# Substitutions at the interface of a minibinder and a NADAR domain-containing protein

The target is a NADAR domain-containing protein from Didymodactylos carnosus.

Target sequence: MGGPGIIDGQPHTETDNFQKCSFKIKDIEYYSAENYFQAQKATNPQDHDRVRQSGCGADVWMAGSGIKLRPDWESVKVQVMYEGNKAKFDQNPNYAEQLKNSKGRVTFAVSSPFWNKWNGLIMERIRAEIRQNGKEDEETAKEIKAKMDKYKEEN

Starting binder sequence: QSPQEAWVAEFAPRMSVPTYAAAYANRNGKNVSRDDISPREARDAERLLKENPGLRAELVEFLMER

Predicted complex (target, then binder):
């Protein structure tokens, strides 16, 4: 879901799932976090490849909106959003630095209530994992991972 | 304009009738792609969308959560 998160009153483009920002997972290139997210819905390689190559941001969101979903999609969708964003920040140091230097809660208001909540938690988890600044970051990352694991278990 | 209204305005005119038909079916518990929609199902969906002016917005909102 697109649109930047807000940190300390400022929009942060690095948190926008629609922002063009290439990364690879298992040697496959994705042009934004949203490309990975939408392609992971697919039940077959043809849909996966077609969707991931459907532009980035809004275009890939629309491409993914019309495909048949893998049976476990509800269970995995939060983890899948984390996986794409983690790879994005791990492979794009300029965005990782912007996120690391931010302070405060990451809030989203431009998407559904579900994704505003989870995108915020995902960004806070990733920030803590890449910054690794003491016990506070360790506890934040652990707490959010536990919430994500519980979501997957319960859905 | 709310973020949700902005999203609907952007995407509702850009989505095909088969995409709306699939979204409607999937909101009702099915799991189909737009490519699974027959010509008859597309015509039925087109009529449903005309008869229910708010339905496009509802289906875009459904898709936003997926």
């Amino acid at each position: 879901m697109g649109g930047p998160g807000i940190i300390d009153g400022q929009p942060h483009t690095e948190t926008d799932n629609f922002q063009k920002c290439s990364f690879k997972i298992k040697d496959i290139e994705y042009y934004s976090a949203e490309n990975y997210f939408q392609a992971q819905k697919a039940t077959n390689p043809q849909d996966h490849d077609r969707v991931r190559q459907s532009g980035c941001g809004a275009d890939v969101w629309m491409a993914g909106s019309g495909i048949k979903l893998r049976p476990d999609w509800e269970s995995v969708k939060v983890q899948v959003m984390y996986e794409g964003n983690k790879a994005k920040f791990d492979q794009n140091p300029n965005y990782a630095e912007q996120l690391k230097n931010s302070k405060g809660r990451v809030t989203f208001a431009v998407s559904s209530p579900f994704w505003n909540k989870w995108n915020g938690l995902i960004m806070e988890r990733i920030r803590a994992e890449i910054r690794q600044n003491g016990k506070e970051d360790e506890e934040t990352a652990k707490e959010i991972k536990a919430k994500m694991d519980k979501y997957k278990e319960e859905n | 304009q709310s973020p949700q209204e902005a999203w609907v305005a952007e995407f509702a005119p850009r989505m095909s009738v088969p995409t709306y038909a699939a979204a409607y079916a999937n909101r009702n518990g099915k799991n189909v792609s737009r490519d699974d929609i027959s010509p008859r199902e597309a015509r039925d969906a087109e009529r449903l969308l005309k008869e229910n002016p708010g339905l496009r917005a509802e289906l875009v909102e459904f898709l936003m959560e997926r």

All structures and binding effects are computed, not measured, and may be mistaken.

## The central loop and the helices around it

The first mutant combines N to R at position 26 in helix 2, S to G at position 33 in the central loop, and R to Q at position 66, the C-terminus. After these substitutions, the binder is predicted to bind more tightly. Where N26 has no stable contact, R26 reaches target L69 and hydrogen-bonds to the backbone of target S65 and I67. G33 only grazes the target, whereas serine rests on its I67, and Q66 preserves arginine's contacts. The new hydrogen bonds are a plausible cause, although no substitution is isolated. This mutant becomes the parent sequence.

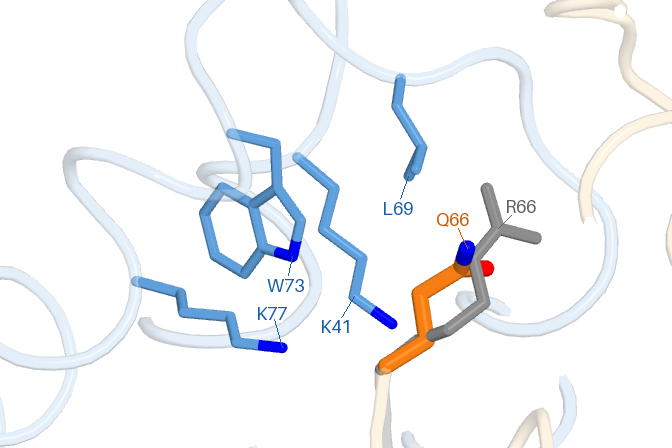
R to Q at position 66, with the old side chain gray, the new one orange, and target K41, L69, W73 and K77 blue. Throughout, dashed lines are the polar contacts of just the one model drawn; the description keeps to bonds found in a majority of the models.

For M to N at position 64, in helix 4, predicted binding is essentially unchanged, and the parent sequence stands. Methionine lies against target M1, S111 and S112, which the shorter, polar asparagine scarcely reaches. This packing appears dispensable, or is offset by contacts gained elsewhere.

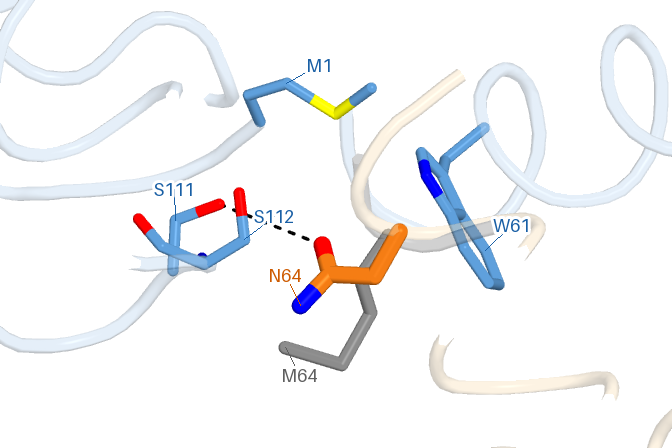
M to N at position 64, beside target M1, W61, S111 and S112.

Pairing R to W at position 14 in helix 1 with L to A at position 63 in helix 4 seems to hurt modelled binding, and neither is kept. W14 still meets target M62 but loses the salt bridge to target D59, while A63 contacts target W61 in place of S65. Either substitution could be responsible.

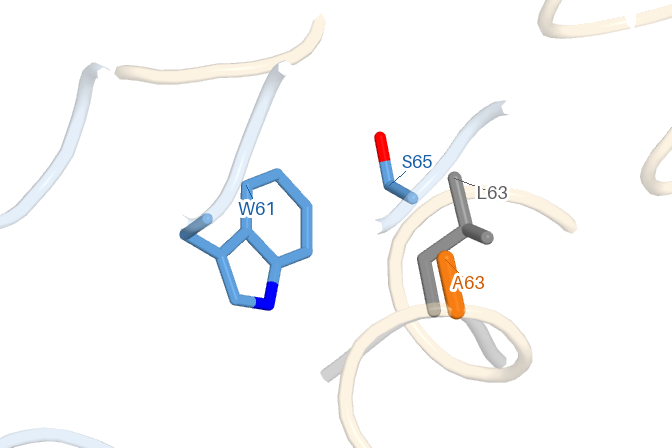
L to A at position 63, beside target W61 and S65.

With R to Y at position 34, in the central loop, the binder is expected to bind much like the parent sequence, which is retained. Tyrosine replaces a like-charge approach to target R50 with a hydrogen bond and keeps the backbone bond to target G66. The contacts do not explain why this apparently better chemistry brings no gain.

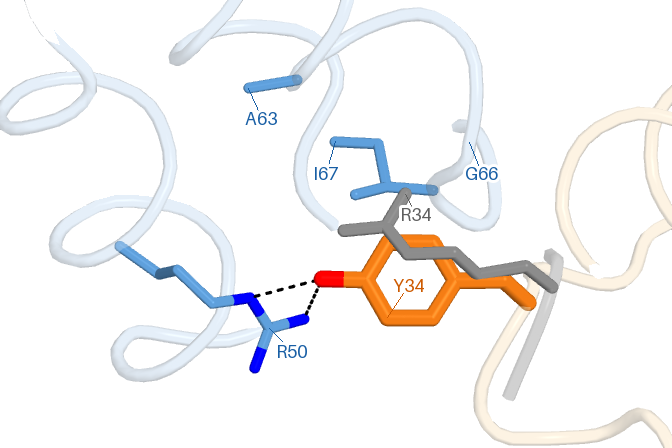
R to Y at position 34, near target R50 and G66.

After R to K at position 26, E to D at position 65 in helix 4, and Q to R at position 66, the binder is predicted to bind as before, so none is adopted. K26 keeps the bond to target I67 but not to S65. D65 retains its backbone bonds to target K77 and W115 and adds a hydrogen bond to S112, while R66 brings a positive charge close to target K77. Small gains and losses may cancel.

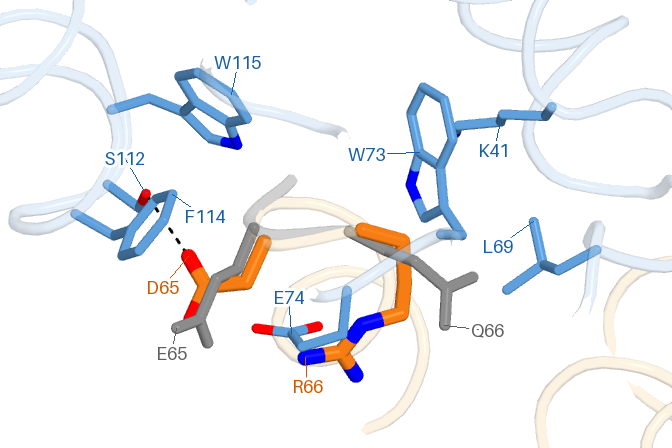
Q to R at position 66 and E to D at position 65, near target W73, S112 and W115.

For R to Y at position 14 alone, computed binding is about level with the parent sequence, which stays. Tyrosine gives up the salt bridge to target D59 and most of the contact with target M62. Loss of that bridge is therefore unlikely, by itself, to explain the earlier result with W14 and A63.

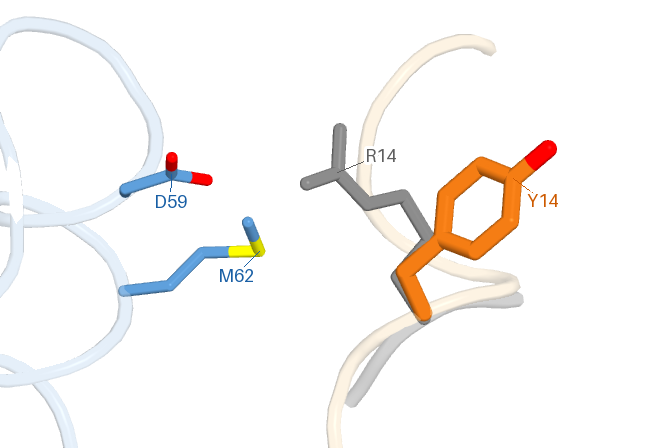
R to Y at position 14, beside target D59 and M62.

Q to V at position 66 seems neutral for predicted binding and is not carried forward. Like glutamine, valine lies against target L69 and bonds through its backbone to target W73, an interaction that needs no particular side chain.

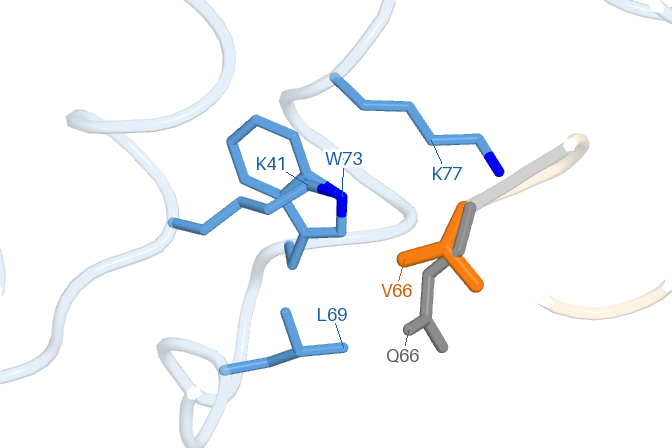
Q to V at position 66, near target L69 and W73.

## Helix 1 and the loop contacts

With F to M at position 11 in helix 1 and G to Q at position 33, the binder is expected to bind far more loosely, and the pair is discarded. In the parent sequence, F11 covers target A58, W61 and M62, and G33 skims target G66, I67 and K68. The mutant cannot be placed reliably on the target, so its contacts offer no explanation.

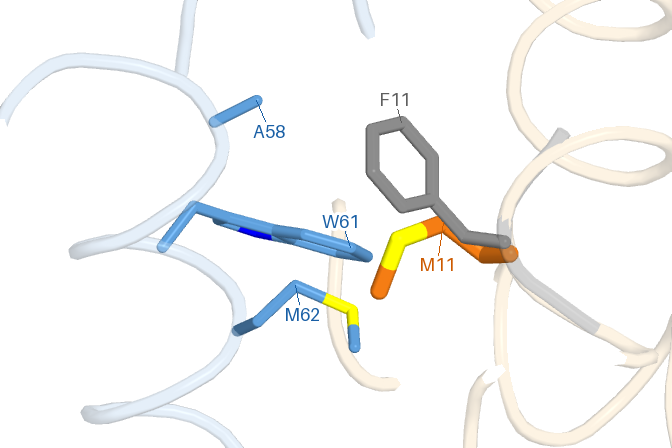
F to M at position 11, overlaid on the parent pose near target A58, W61 and M62.

After P to M at position 3 in helix 1, with N to Q at position 31 and V to Y at position 32 in the central loop, predicted binding is far weaker. In the parent sequence, which is retained, P3 contacts target V110, N31 hydrogen-bonds to the backbone of target L69, and V32 brushes target I67 and K68. Larger residues may disturb this fit, but no dependable model of the complex emerges to show it.

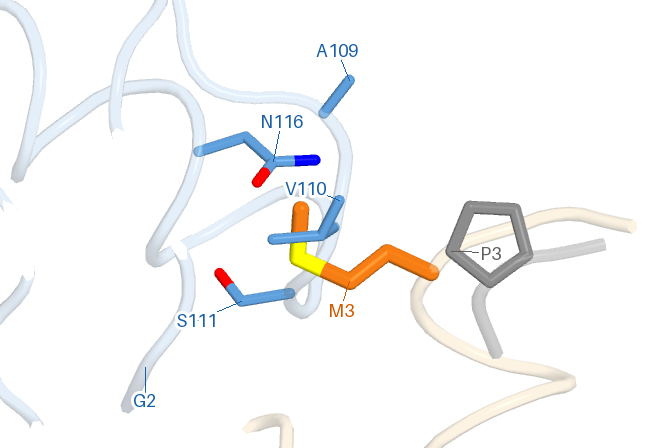
P to M at position 3, overlaid on the parent pose near target A109, V110 and S111.

For M to L at position 15, just after helix 1, together with R to A at position 34, predicted binding improves. The contact at position 15 shifts from target W61 to M62, and A34 keeps the backbone bond to target G66 without placing a charge beside target R50. Binder T19 and L63 also gain contacts with target S65 and W61, respectively. Since tyrosine at position 34 removes the same repulsion without benefit, better nonpolar packing may contribute. Both substitutions enter the parent sequence.

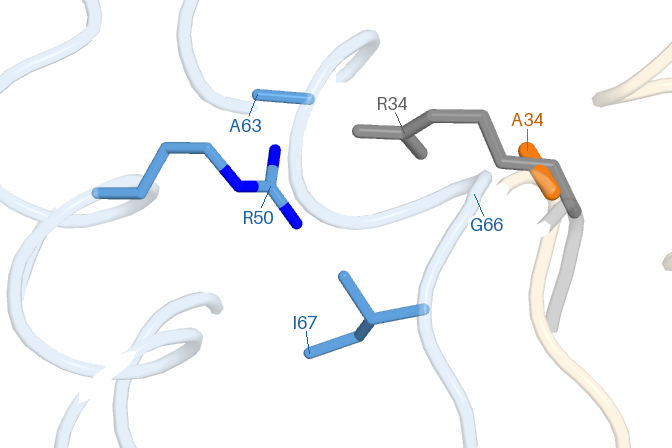
R to A at position 34, near target R50, A63 and G66.

Combining F to Y at position 11 with T to H at position 19, in helix 2, seems neutral for modelled binding, and neither is kept. Y11 covers the same patch as phenylalanine. H19 retains threonine's contact with target S65 and adds bonds to the backbone of target M62 and G66, perhaps offset by packing lost at binder A34 and M64.

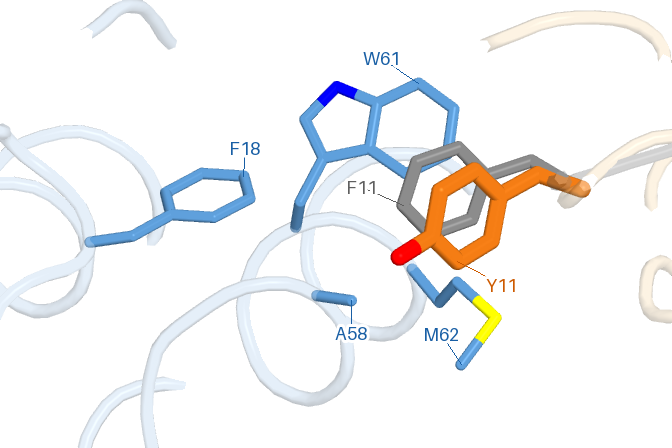
F to Y at position 11, beside target F18, A58, W61 and M62.

## The two ends of the binder

With Q to Y at position 4 in helix 1, N to D at position 31 and E to L at position 65, the binder is expected to bind far more loosely. All three forfeit hydrogen bonds: Y4 to the backbone of target S111, D31 to the backbone of target L69, and L65 from its own backbone to target W115. Binder Q66 also loses its bond to target W73. New packing of Y4 against target S112 and P113 apparently cannot compensate, and the mutant is set aside.

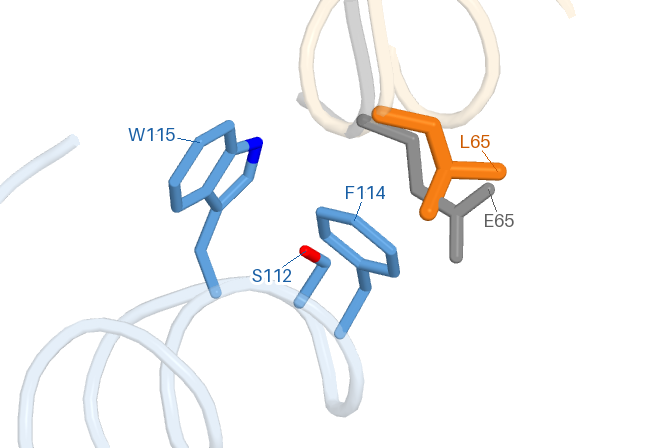
E to L at position 65, beside target S112, F114 and W115.

After Q to Y at position 66, the binder is predicted to bind as before, and glutamine stays. Y66 keeps the contacts with target L69 and W73 and adds a backbone bond to target K41, while binder Q4 and R26 lose hydrogen bonding. The terminal side chain again appears to matter little.

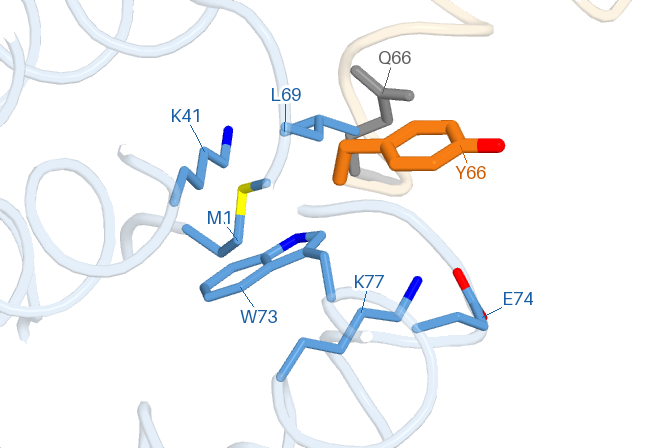
Q to Y at position 66, near target K41, L69 and W73.

For P to L at position 3, F to W at position 11 and E to W at position 65, computed binding weakens, leaving the parent sequence in place. L3 and W11 meet the same target residues as their predecessors, and W65 extends its packing from target F114 to S112 and P113. However, binder R14, L63 and M64 lose contacts, suggesting that the added bulk unsettles neighbouring side chains.

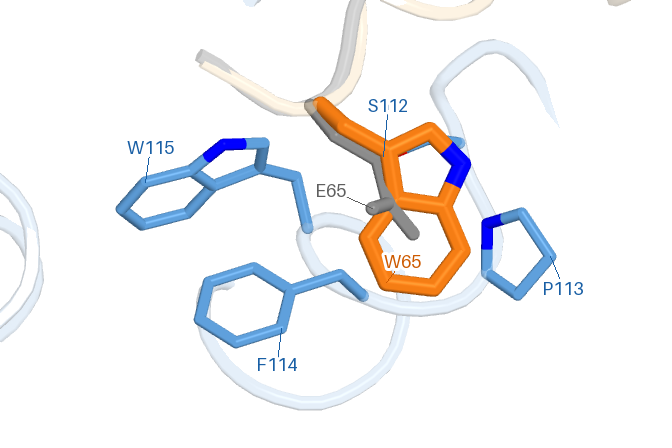
E to W at position 65, beside target S112, P113, F114 and W115.

## The faces of helices 1 and 2

F to S at position 11 seems to help predicted binding, and serine joins the parent sequence. It hardly reaches target W61 and M62 and leaves target A58, which binder W7 now contacts. A small residue may let that tryptophan settle more closely, an opportunity that tyrosine, tryptophan and methionine at position 11 would not offer.

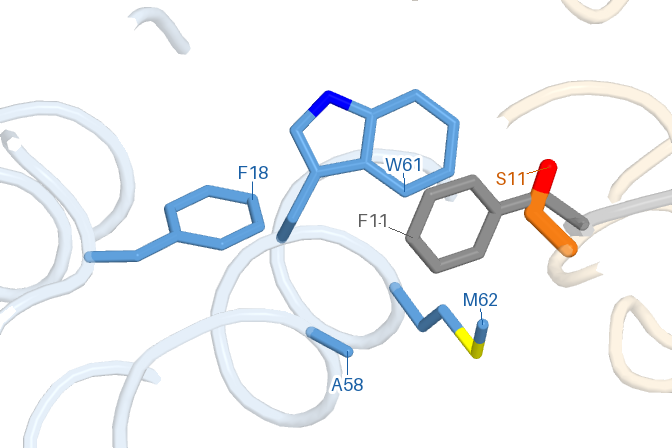
F to S at position 11, beside target F18, A58, W61 and M62.

With P to M at position 3, R to W at position 26 and G to Q at position 33, the binder is expected to bind far more loosely, and none is kept. M3 adds contact with target A109, and Q33 lies against target I67 and K68. W26 still meets target L69 but loses the bonds to the backbone of S65 and I67, and binder Q4 loses its bond to target S111. Extra packing again seems a poor exchange for hydrogen bonds.

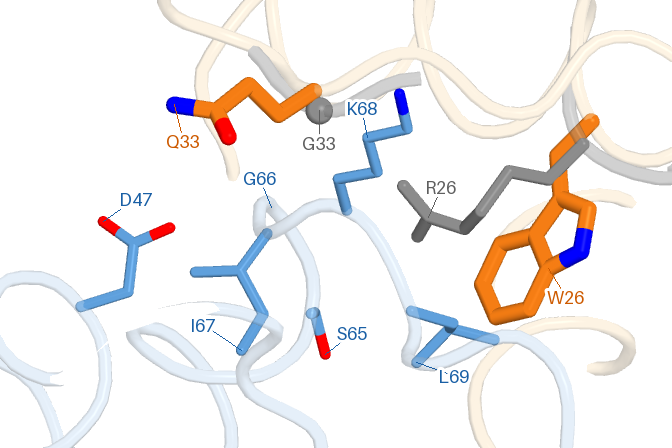
R to W at position 26 and G to Q at position 33, near target S65, I67, K68 and L69.

After P to Y at position 3 and R to K at position 14, the binder is predicted to bind more loosely, so the parent sequence stands. Y3 still contacts target V110, but neighbouring Q4 loses its bond to target S111. K14 keeps contact with target M62 without bridging to D59. Because Y14 sheds that bridge harmlessly, suspicion falls on replacing proline, although this is not tested alone.

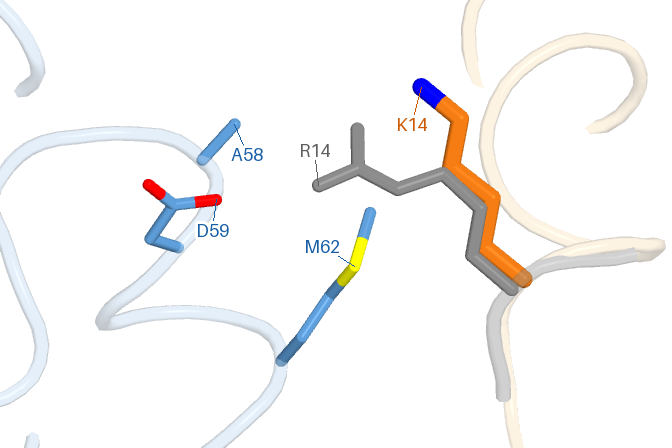
R to K at position 14, near target A58, D59 and M62.

## The interface as a whole

The best design is the S11 mutant, which also carries L15, R26, G33, A34 and Q66 and is predicted to bind far more tightly than the starting binder.

Final binder sequence: QSPQEAWVAESAPRLSVPTYAAAYARRNGKNVGADDISPREARDAERLLKENPGLRAELVEFLMEQ

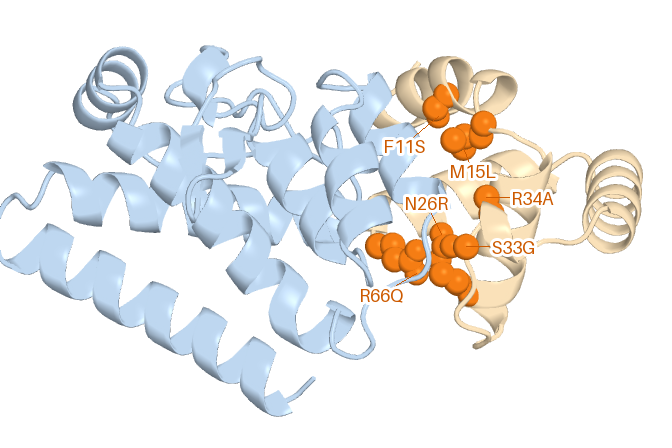
The final complex, with the target pale blue, the binder pale orange, and side chains that differ from the start as orange spheres.

The predictions favor a binder that covers the patch around target W61 and M62 with nonpolar side chains, here W7, L15 and L63, alongside a small residue at position 11. They also favor hydrogen bonds along the target backbone from S65 to L69, supplied by a long, basic side chain at position 26, asparagine at 31 and the main chain at 34, where alanine suffices. At the binder's ends, P3 and Q4 engage target V110 and S111, while the backbone of residues 65 and 66 bonds to target W73, K77 and W115. Either acidic residue appears acceptable at 65, and position 66 tolerates varied side chains.

The predictions disfavor mutants that replace binder P3 or N31, put glutamine at 33, or place large hydrophobic residues at 26 or 65, although each caution rests on combined substitutions. Overall, they favor preserving backbone hydrogen bonds over adding bulk.